User: How does this 67-residue minibinder sit on protein CTLA-2-beta-like isoform X1 from Clarias gariepinus?

Target: MLLQMMASGKSTPLDSSLDASWKKWKTTYKKDYKTPAEEASRRAIWEENLKIIERHNQEYKKGLQTCELGMNQFGDMAPNEVGRGGLLESCGQ

Starting design: SSLSPELQERIASIIANNLVDAYKKNKNLEKVVKLLIKLLKDFGIEPTEETVKQVLELFAYYLAQSQ

Predicted starting complex, target first:
């Protein structure tokens, strides 16, 4: 277990229960990563985005949120690829 | 404490890319802006002219990527 975590290059546990969903999502949006390192990075981003979306949708089902969110073709993208934190900082809040 | 800048930025990005789906369905920018405001409030982000503009800039980027 510990050795396998070190071999993957991650300090946090991967949620292996998401492996099938990850494969299905990649197929749906035709994702073809060039290297295993790139795929690992994209998987980590995808997991972080999914956590936010699923927590939000659970709250939506309880009537605590007004709108549902979805995973789409951008599910493996981080905001630093778009505009970095500067967009929010220039907003002043 | 309040939202970290990194988390707030990630939330704004998720909101923006979901607005692309809403826009493509109806091509109705008024509904897109209404949805944007609701989602900012859902996450506890004040919907000011500045935060709305920033999300719309991300939305435009993602929309262009989807072409």
């Amino acid at each position: 277990m510990l050795l396998q975590m070190m071999a993957s290059g991650k300090s946090t546990p991967l949620d292996s229960s998401l492996d099938a969903s990850w494969k299905k999502w990649k197929t749906t949006y035709k994702k073809d990563y060039k290297t295993p390192a790139e795929e690992a990075s994209r998987r980590a981003i995808w997991e972080e985005n999914l956590k936010i979306i699923e927590r939000h949708n659970q709250e939506y089902k309880k009537g605590l949120q007004t709108c549902e969110l979805g995973m789409n073709q951008f599910g493996d993208m981080a905001p630093n690829e778009v505009g970095r934190g500067g967009l929010l900082e220039s907003c002043g809040q | 404490s309040s939202l970290s800048p990194e988390l707030q930025e990630r939330i704004a990005s998720i909101i923006a890319n979901n607005l692309v789906d809403a826009y493509k369905k109806n091509k109705n920018l008024e509904k897109v802006v209404k949805l944007l405001i609701k989602l900012l409030k859902d996450f506890g982000i004040e919907p000011t002219e500045e935060t709305v503009k920033q999300v719309l800039e991300l939305f435009a980027y993602y929309l262009a990527q989807s072409q």

Reply: The binder's first helix runs past target Ile52, Asn72 and Pro79. Its second meets target His56 and the loop around Cys67, and its third covers target Phe74, Met77 and Val82. All structures and changes in binding here come from computation, not measurement.

User: What about isoleucine in place of binder Leu58, which touches target Val82?

Reply: Predicted binding is greatly reduced. Ile58 still meets Val82, but binder Asn17 loses a hydrogen bond to target Asn72. The local contacts don't explain so large a drop.

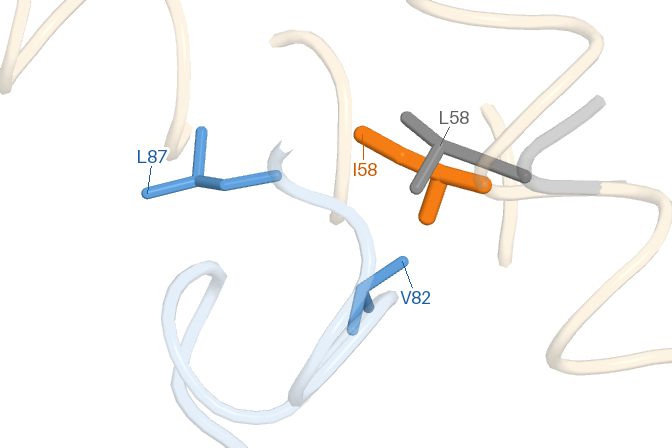
Isoleucine (orange) in place of Leu58 (gray), beside target Val82 and Leu87 (blue). Dashes in these pictures mark polar contacts in a single prediction; the discussion ignores those that don't recur across predictions.

User: And lysine in place of Asp42, leucine in place of Ile45 and phenylalanine in place of Tyr62?

Reply: Asp42 hydrogen-bonds to target Thr66 and Cys67, binder Ile45 has no steady contact, and Tyr62 lies against target Phe74 and Met77. This design is a far poorer predicted binder, with no reliable placement. Reversing the charge at 42 may disrupt the loop bonds.

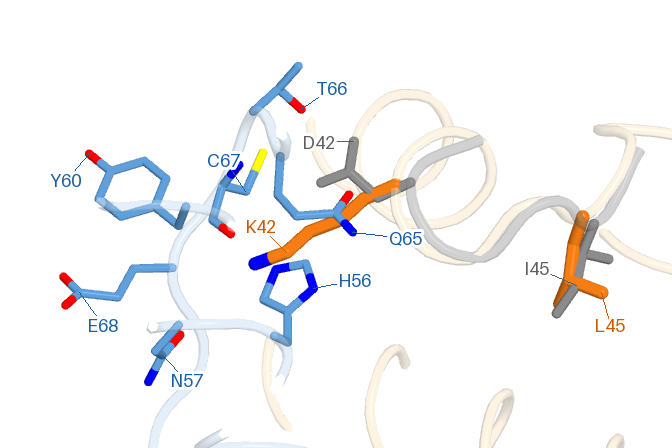
Lysine and leucine in place of Asp42 and Ile45, overlaid on the earlier pose near target His56 and Thr66.

User: Methionine in place of Asn17?

Reply: Asn17 touches target Phe74 and bonds to target Asn72 through both backbone and side chain. Predicted binding is improved, and this becomes the parent sequence. Met17 keeps the backbone bond and the Phe74 contact; a flexible, nonpolar side chain probably suits that ring better.

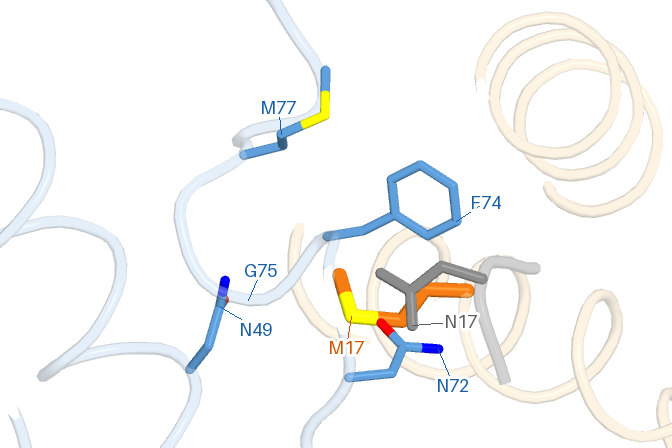
Methionine in place of Asn17, near target Asn72 and Phe74.

User: Tyrosine in place of Asp42?

Reply: Asp42 bonds to the target's Thr66 side chain and the backbone of Thr66 and Cys67. The mutation brings a large predicted loss. Tyr42 bonds to target His56 and Glu59 instead, apparently a poor substitute for a short carboxylate gripping the loop.

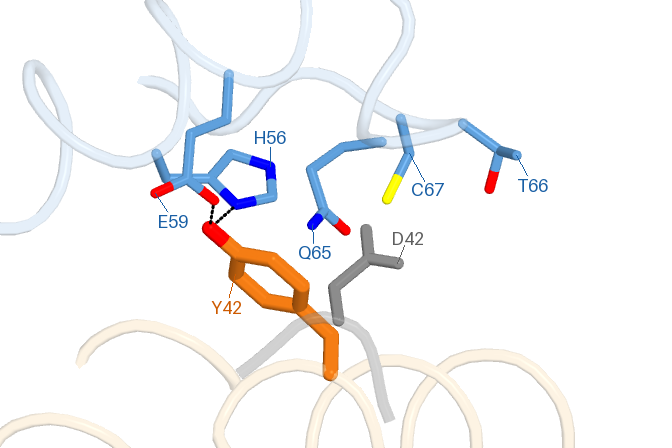
Tyrosine in place of Asp42, near target His56 and Glu59.

User: Asparagine in place of Arg10, glutamine in place of Asp42 and tryptophan in place of Tyr62?

Reply: Arg10 forms a salt bridge with target Glu48 and bonds to Asn49, Asp42 holds the target loop, and Tyr62 meets target Phe74 and Met77. Predicted affinity is much lower. Asn10 hardly reaches the target, Gln42 loses the bonds to the loop backbone, and Trp62 trades Met77 for target Val82. The lost polar contacts may matter most.

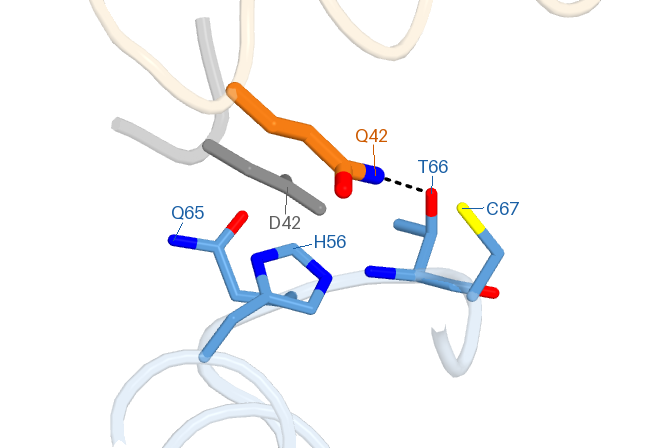
Glutamine in place of Asp42, near target His56 and Thr66.

User: Lysine in place of both Ser2 and Asp42, with phenylalanine in place of Tyr62?

Reply: Ser2 has no lasting contact, Asp42 bonds to the target loop, and Tyr62 covers target Phe74 and Met77. The design scores far below the parent sequence. Phe62 keeps its partners and adds target Val82, but Lys42 only rests against target Gln65, which suggests position 42 is the trouble.

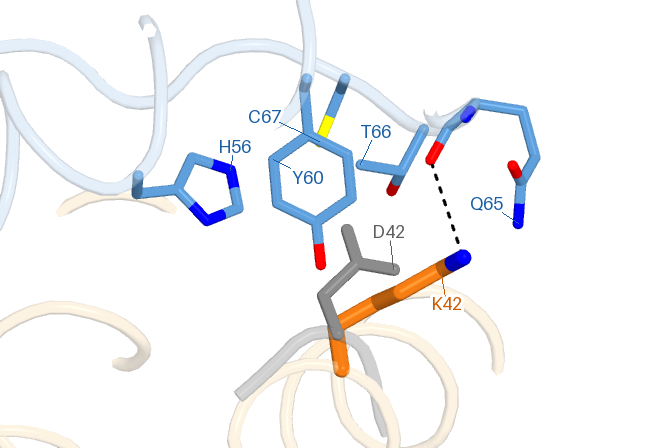
Lysine in place of Asp42, near target Gln65 and Thr66.

User: Lysine in place of both Arg10 and Asp42, with aspartate in place of Asn18?

Reply: Arg10 pairs with target Glu48, Asp42 with target Thr66, and Asn18 bonds to the backbone of target Gly70. Predicted binding is sharply reduced, and no dependable pose emerges. Disturbing three polar anchors together may be too much.

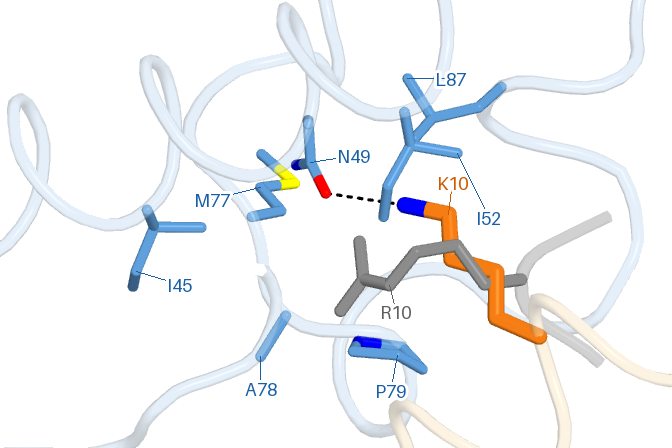
Lysine in place of Arg10, near target Asn49 and Ile52.

User: What of arginine in place of Leu39, which sits against target Cys67 and Leu69?

Reply: Predicted affinity is lower. Arg39 keeps Cys67 but loses Leu69, while binder Leu35 and Asp42 lose contacts with Cys67. A charge probably fits this nonpolar patch badly.

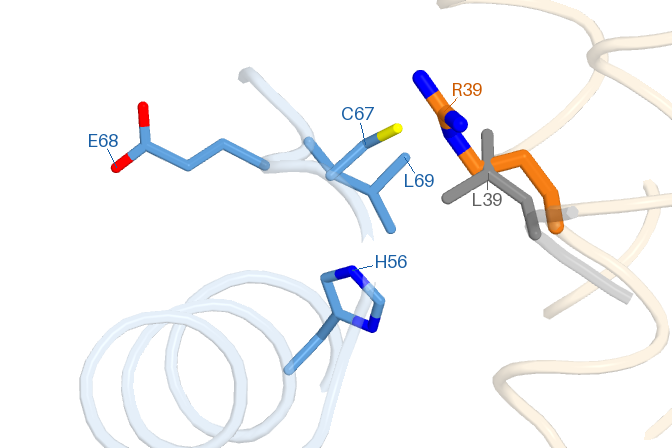
Arginine in place of Leu39, near target Cys67 and Leu69.

User: Glutamine in place of Met17, leucine in place of Asn18 and phenylalanine in place of Tyr62?

Reply: Met17 and Tyr62 both touch target Phe74, and Asn18 bonds to target Gly70. The predicted loss is large, and the binder's placement is uncertain. One possible cause is that leucine's side chain cannot hydrogen-bond.

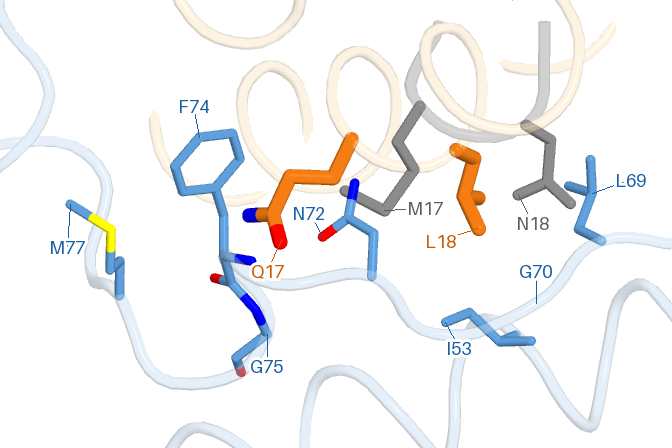
Glutamine and leucine in place of Met17 and Asn18, near target Gly70 and Phe74.

User: Phenylalanine in place of Glu9, valine in place of Arg10 and serine in place of Met17?

Reply: The old residues contact target Pro79, Glu48 and Phe74, respectively. This is a much poorer predicted binder. The pose shifts: Phe9 has no steady partner, Val10 moves onto Pro79, and Ser17 meets Phe74 and bonds to target Asn72. Losing the salt bridge and methionine's bulk may both contribute.

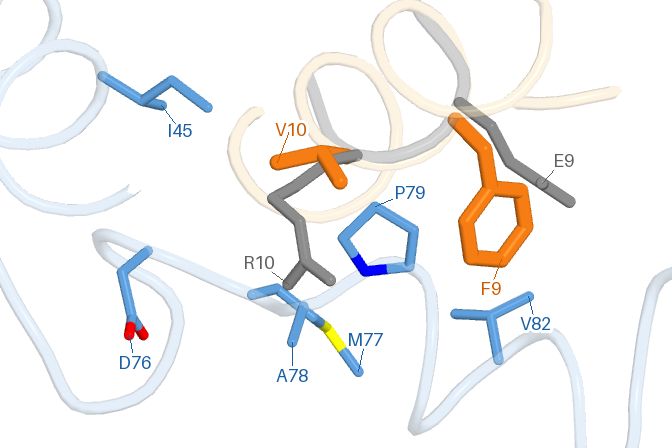
Valine and phenylalanine in place of Arg10 and Glu9 near target Pro79, with the old binder overlaid on the new pose.

User: Valine in place of Asn18, serine in place of Lys38 and isoleucine in place of Leu39?

Reply: Asn18 bonds to target Gly70, and the other two lean on target Cys67. Predicted binding is heavily reduced. Ile39 keeps its partners and Ser38 bonds to target Thr66, but the Gly70 bond disappears, as does binder Asp42's bond to Cys67. The hold on the loop probably loosens.

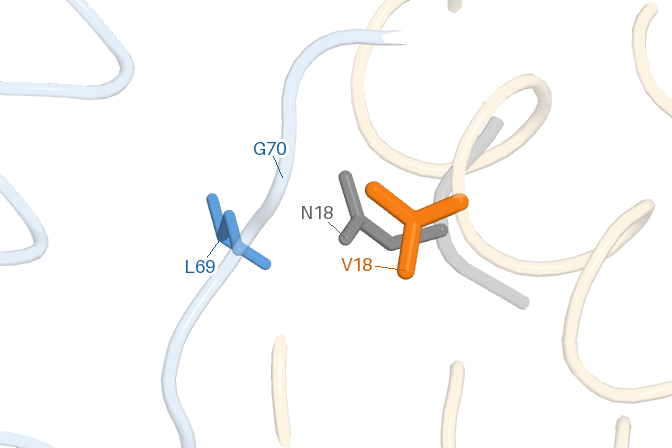
Valine in place of Asn18, near target Leu69 and Gly70.

User: Phenylalanine in place of Met17, isoleucine in place of Asn18 and arginine in place of Asp42?

Reply: The old residues bond to target Asn72, Gly70 and Thr66, respectively. The design scores far below the parent sequence, without a trustworthy pose. Removing the side-chain bonds at 18 and 42 is a plausible cause.

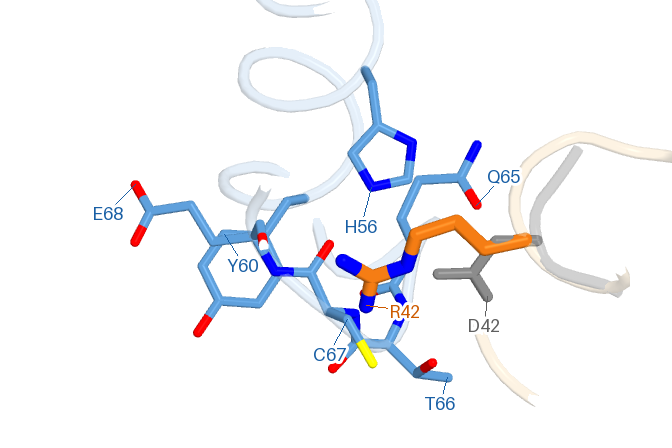
Arginine in place of Asp42, overlaid on the earlier pose near target His56 and Thr66.

User: Tryptophan in place of Arg10, aspartate in place of Tyr61 and methionine in place of Tyr62?

Reply: Arg10 pairs with target Glu48, Tyr61 touches target Val82, and Tyr62 meets target Phe74 and Met77. The result is a predicted loss. Trp10 spreads across the target from Ile45 to Pro79 but makes no polar bonds, while Asp61 and Met62 both touch Val82. Broader packing may not repay a lost salt bridge and a charge beside valine.

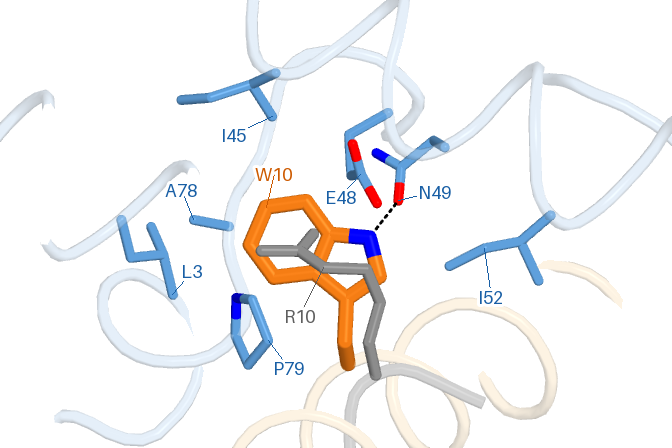
Tryptophan in place of Arg10, near target Ile45, Glu48 and Pro79.

User: Tryptophan in place of Leu7, tyrosine in place of Arg10 and asparagine in place of Tyr62?

Reply: Leu7 grazes target Ile52, Arg10 pairs with target Glu48, and Tyr62 covers target Phe74. Predicted affinity is far lower. With the pose unresolved, contacts cannot say why.

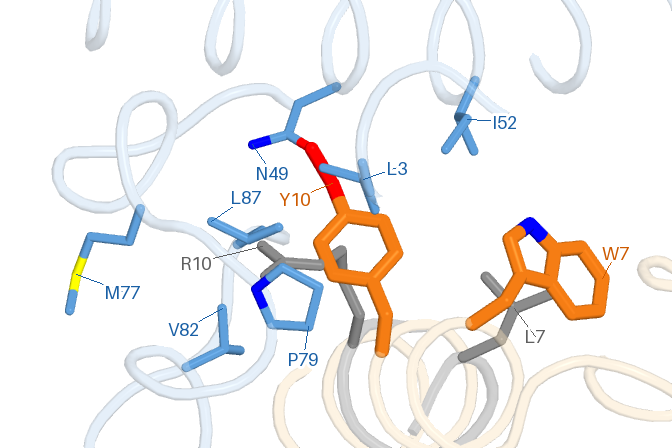
Tyrosine and tryptophan in place of Arg10 and Leu7, near target Asn49 and Ile52.

User: Methionine in place of both Leu58 and Tyr62, with leucine in place of binder Gln65?

Reply: Leu58 touches target Pro79 and Val82, and the other two meet target Phe74. This gives a predicted gain and becomes the parent sequence. Met58 contacts Val82, Met62 spans Phe74 and Val82, and Leu65 reaches Phe74 and target Met77. Adaptable, greasy side chains likely suit this surface, though no single mutation can be credited.

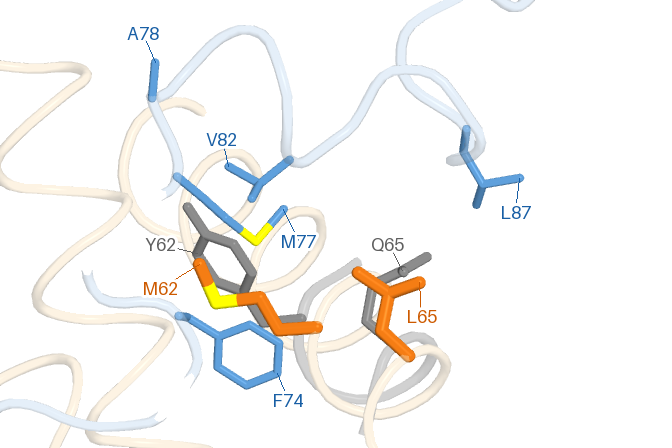
Methionine and leucine in place of Tyr62 and Gln65, near target Phe74, Met77 and Val82.

User: Aspartate in place of both Glu9 and Glu57, with leucine in place of Ser13?

Reply: Glu9 rests on target Pro79, Ser13 just brushes it, and Glu57 has no steady partner. Predicted binding is essentially unchanged, so the parent sequence stays. Asp9 keeps Pro79, Asp57 grazes target Gly83, and Leu13 meets target Met77, Ala78, Pro79 and Val82. The contacts don't explain why that extra packing brings no gain.

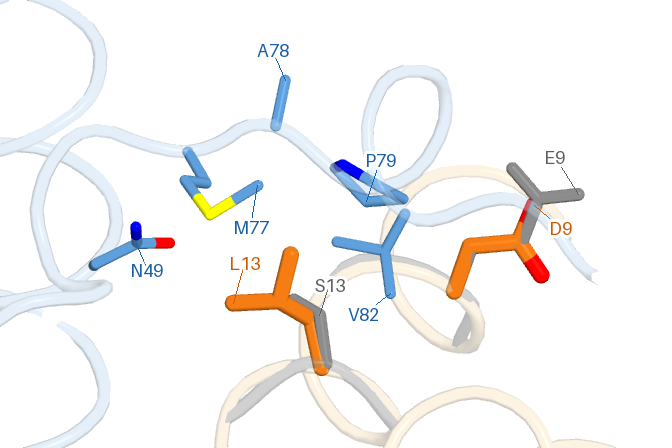
Leucine and aspartate in place of Ser13 and Glu9, near target Met77 and Pro79.

User: Which design is best overall?

Reply: It has methionine at 17, 58 and 62 and leucine at 65. It is a better predicted binder than the start, with a confidently modelled interface.

Final design: SSLSPELQERIASIIAMNLVDAYKKNKNLEKVVKLLIKLLKDFGIEPTEETVKQVLEMFAYMLALSQ

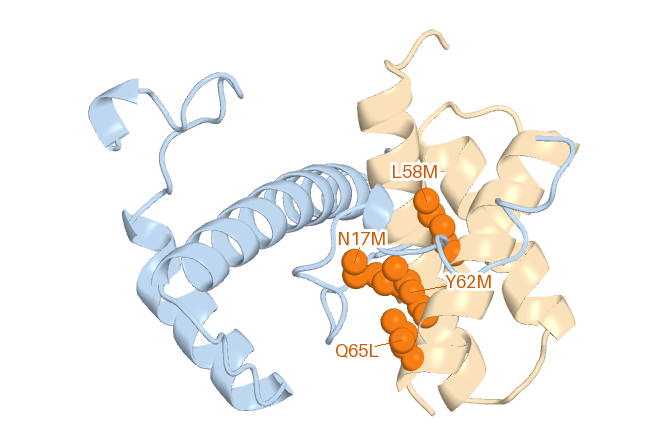
The final complex, with the target pale blue, the binder pale orange and the changed side chains as orange spheres.

User: What does this target want from a binder?

Reply: The predictions favor three polar anchors on the binder: Asp42 for the target's Thr66 and Cys67, Asn18 for its Gly70 backbone, and Arg10 beside its Glu48 and Asn49. Evidence for the last two comes only from combined mutations.

Around these, they favor nonpolar side chains: Leu39 against target Cys67 and Leu69, and Met17, Met58, Met62 and Leu65 over target Phe74, Met77 and Val82. Binder Ile14 and Phe43, never varied, cover target Ile52. The changes to avoid are a longer or positive residue at 42, arginine at 39, isoleucine at 58, and trading an anchor's hydrogen bonds for bulk.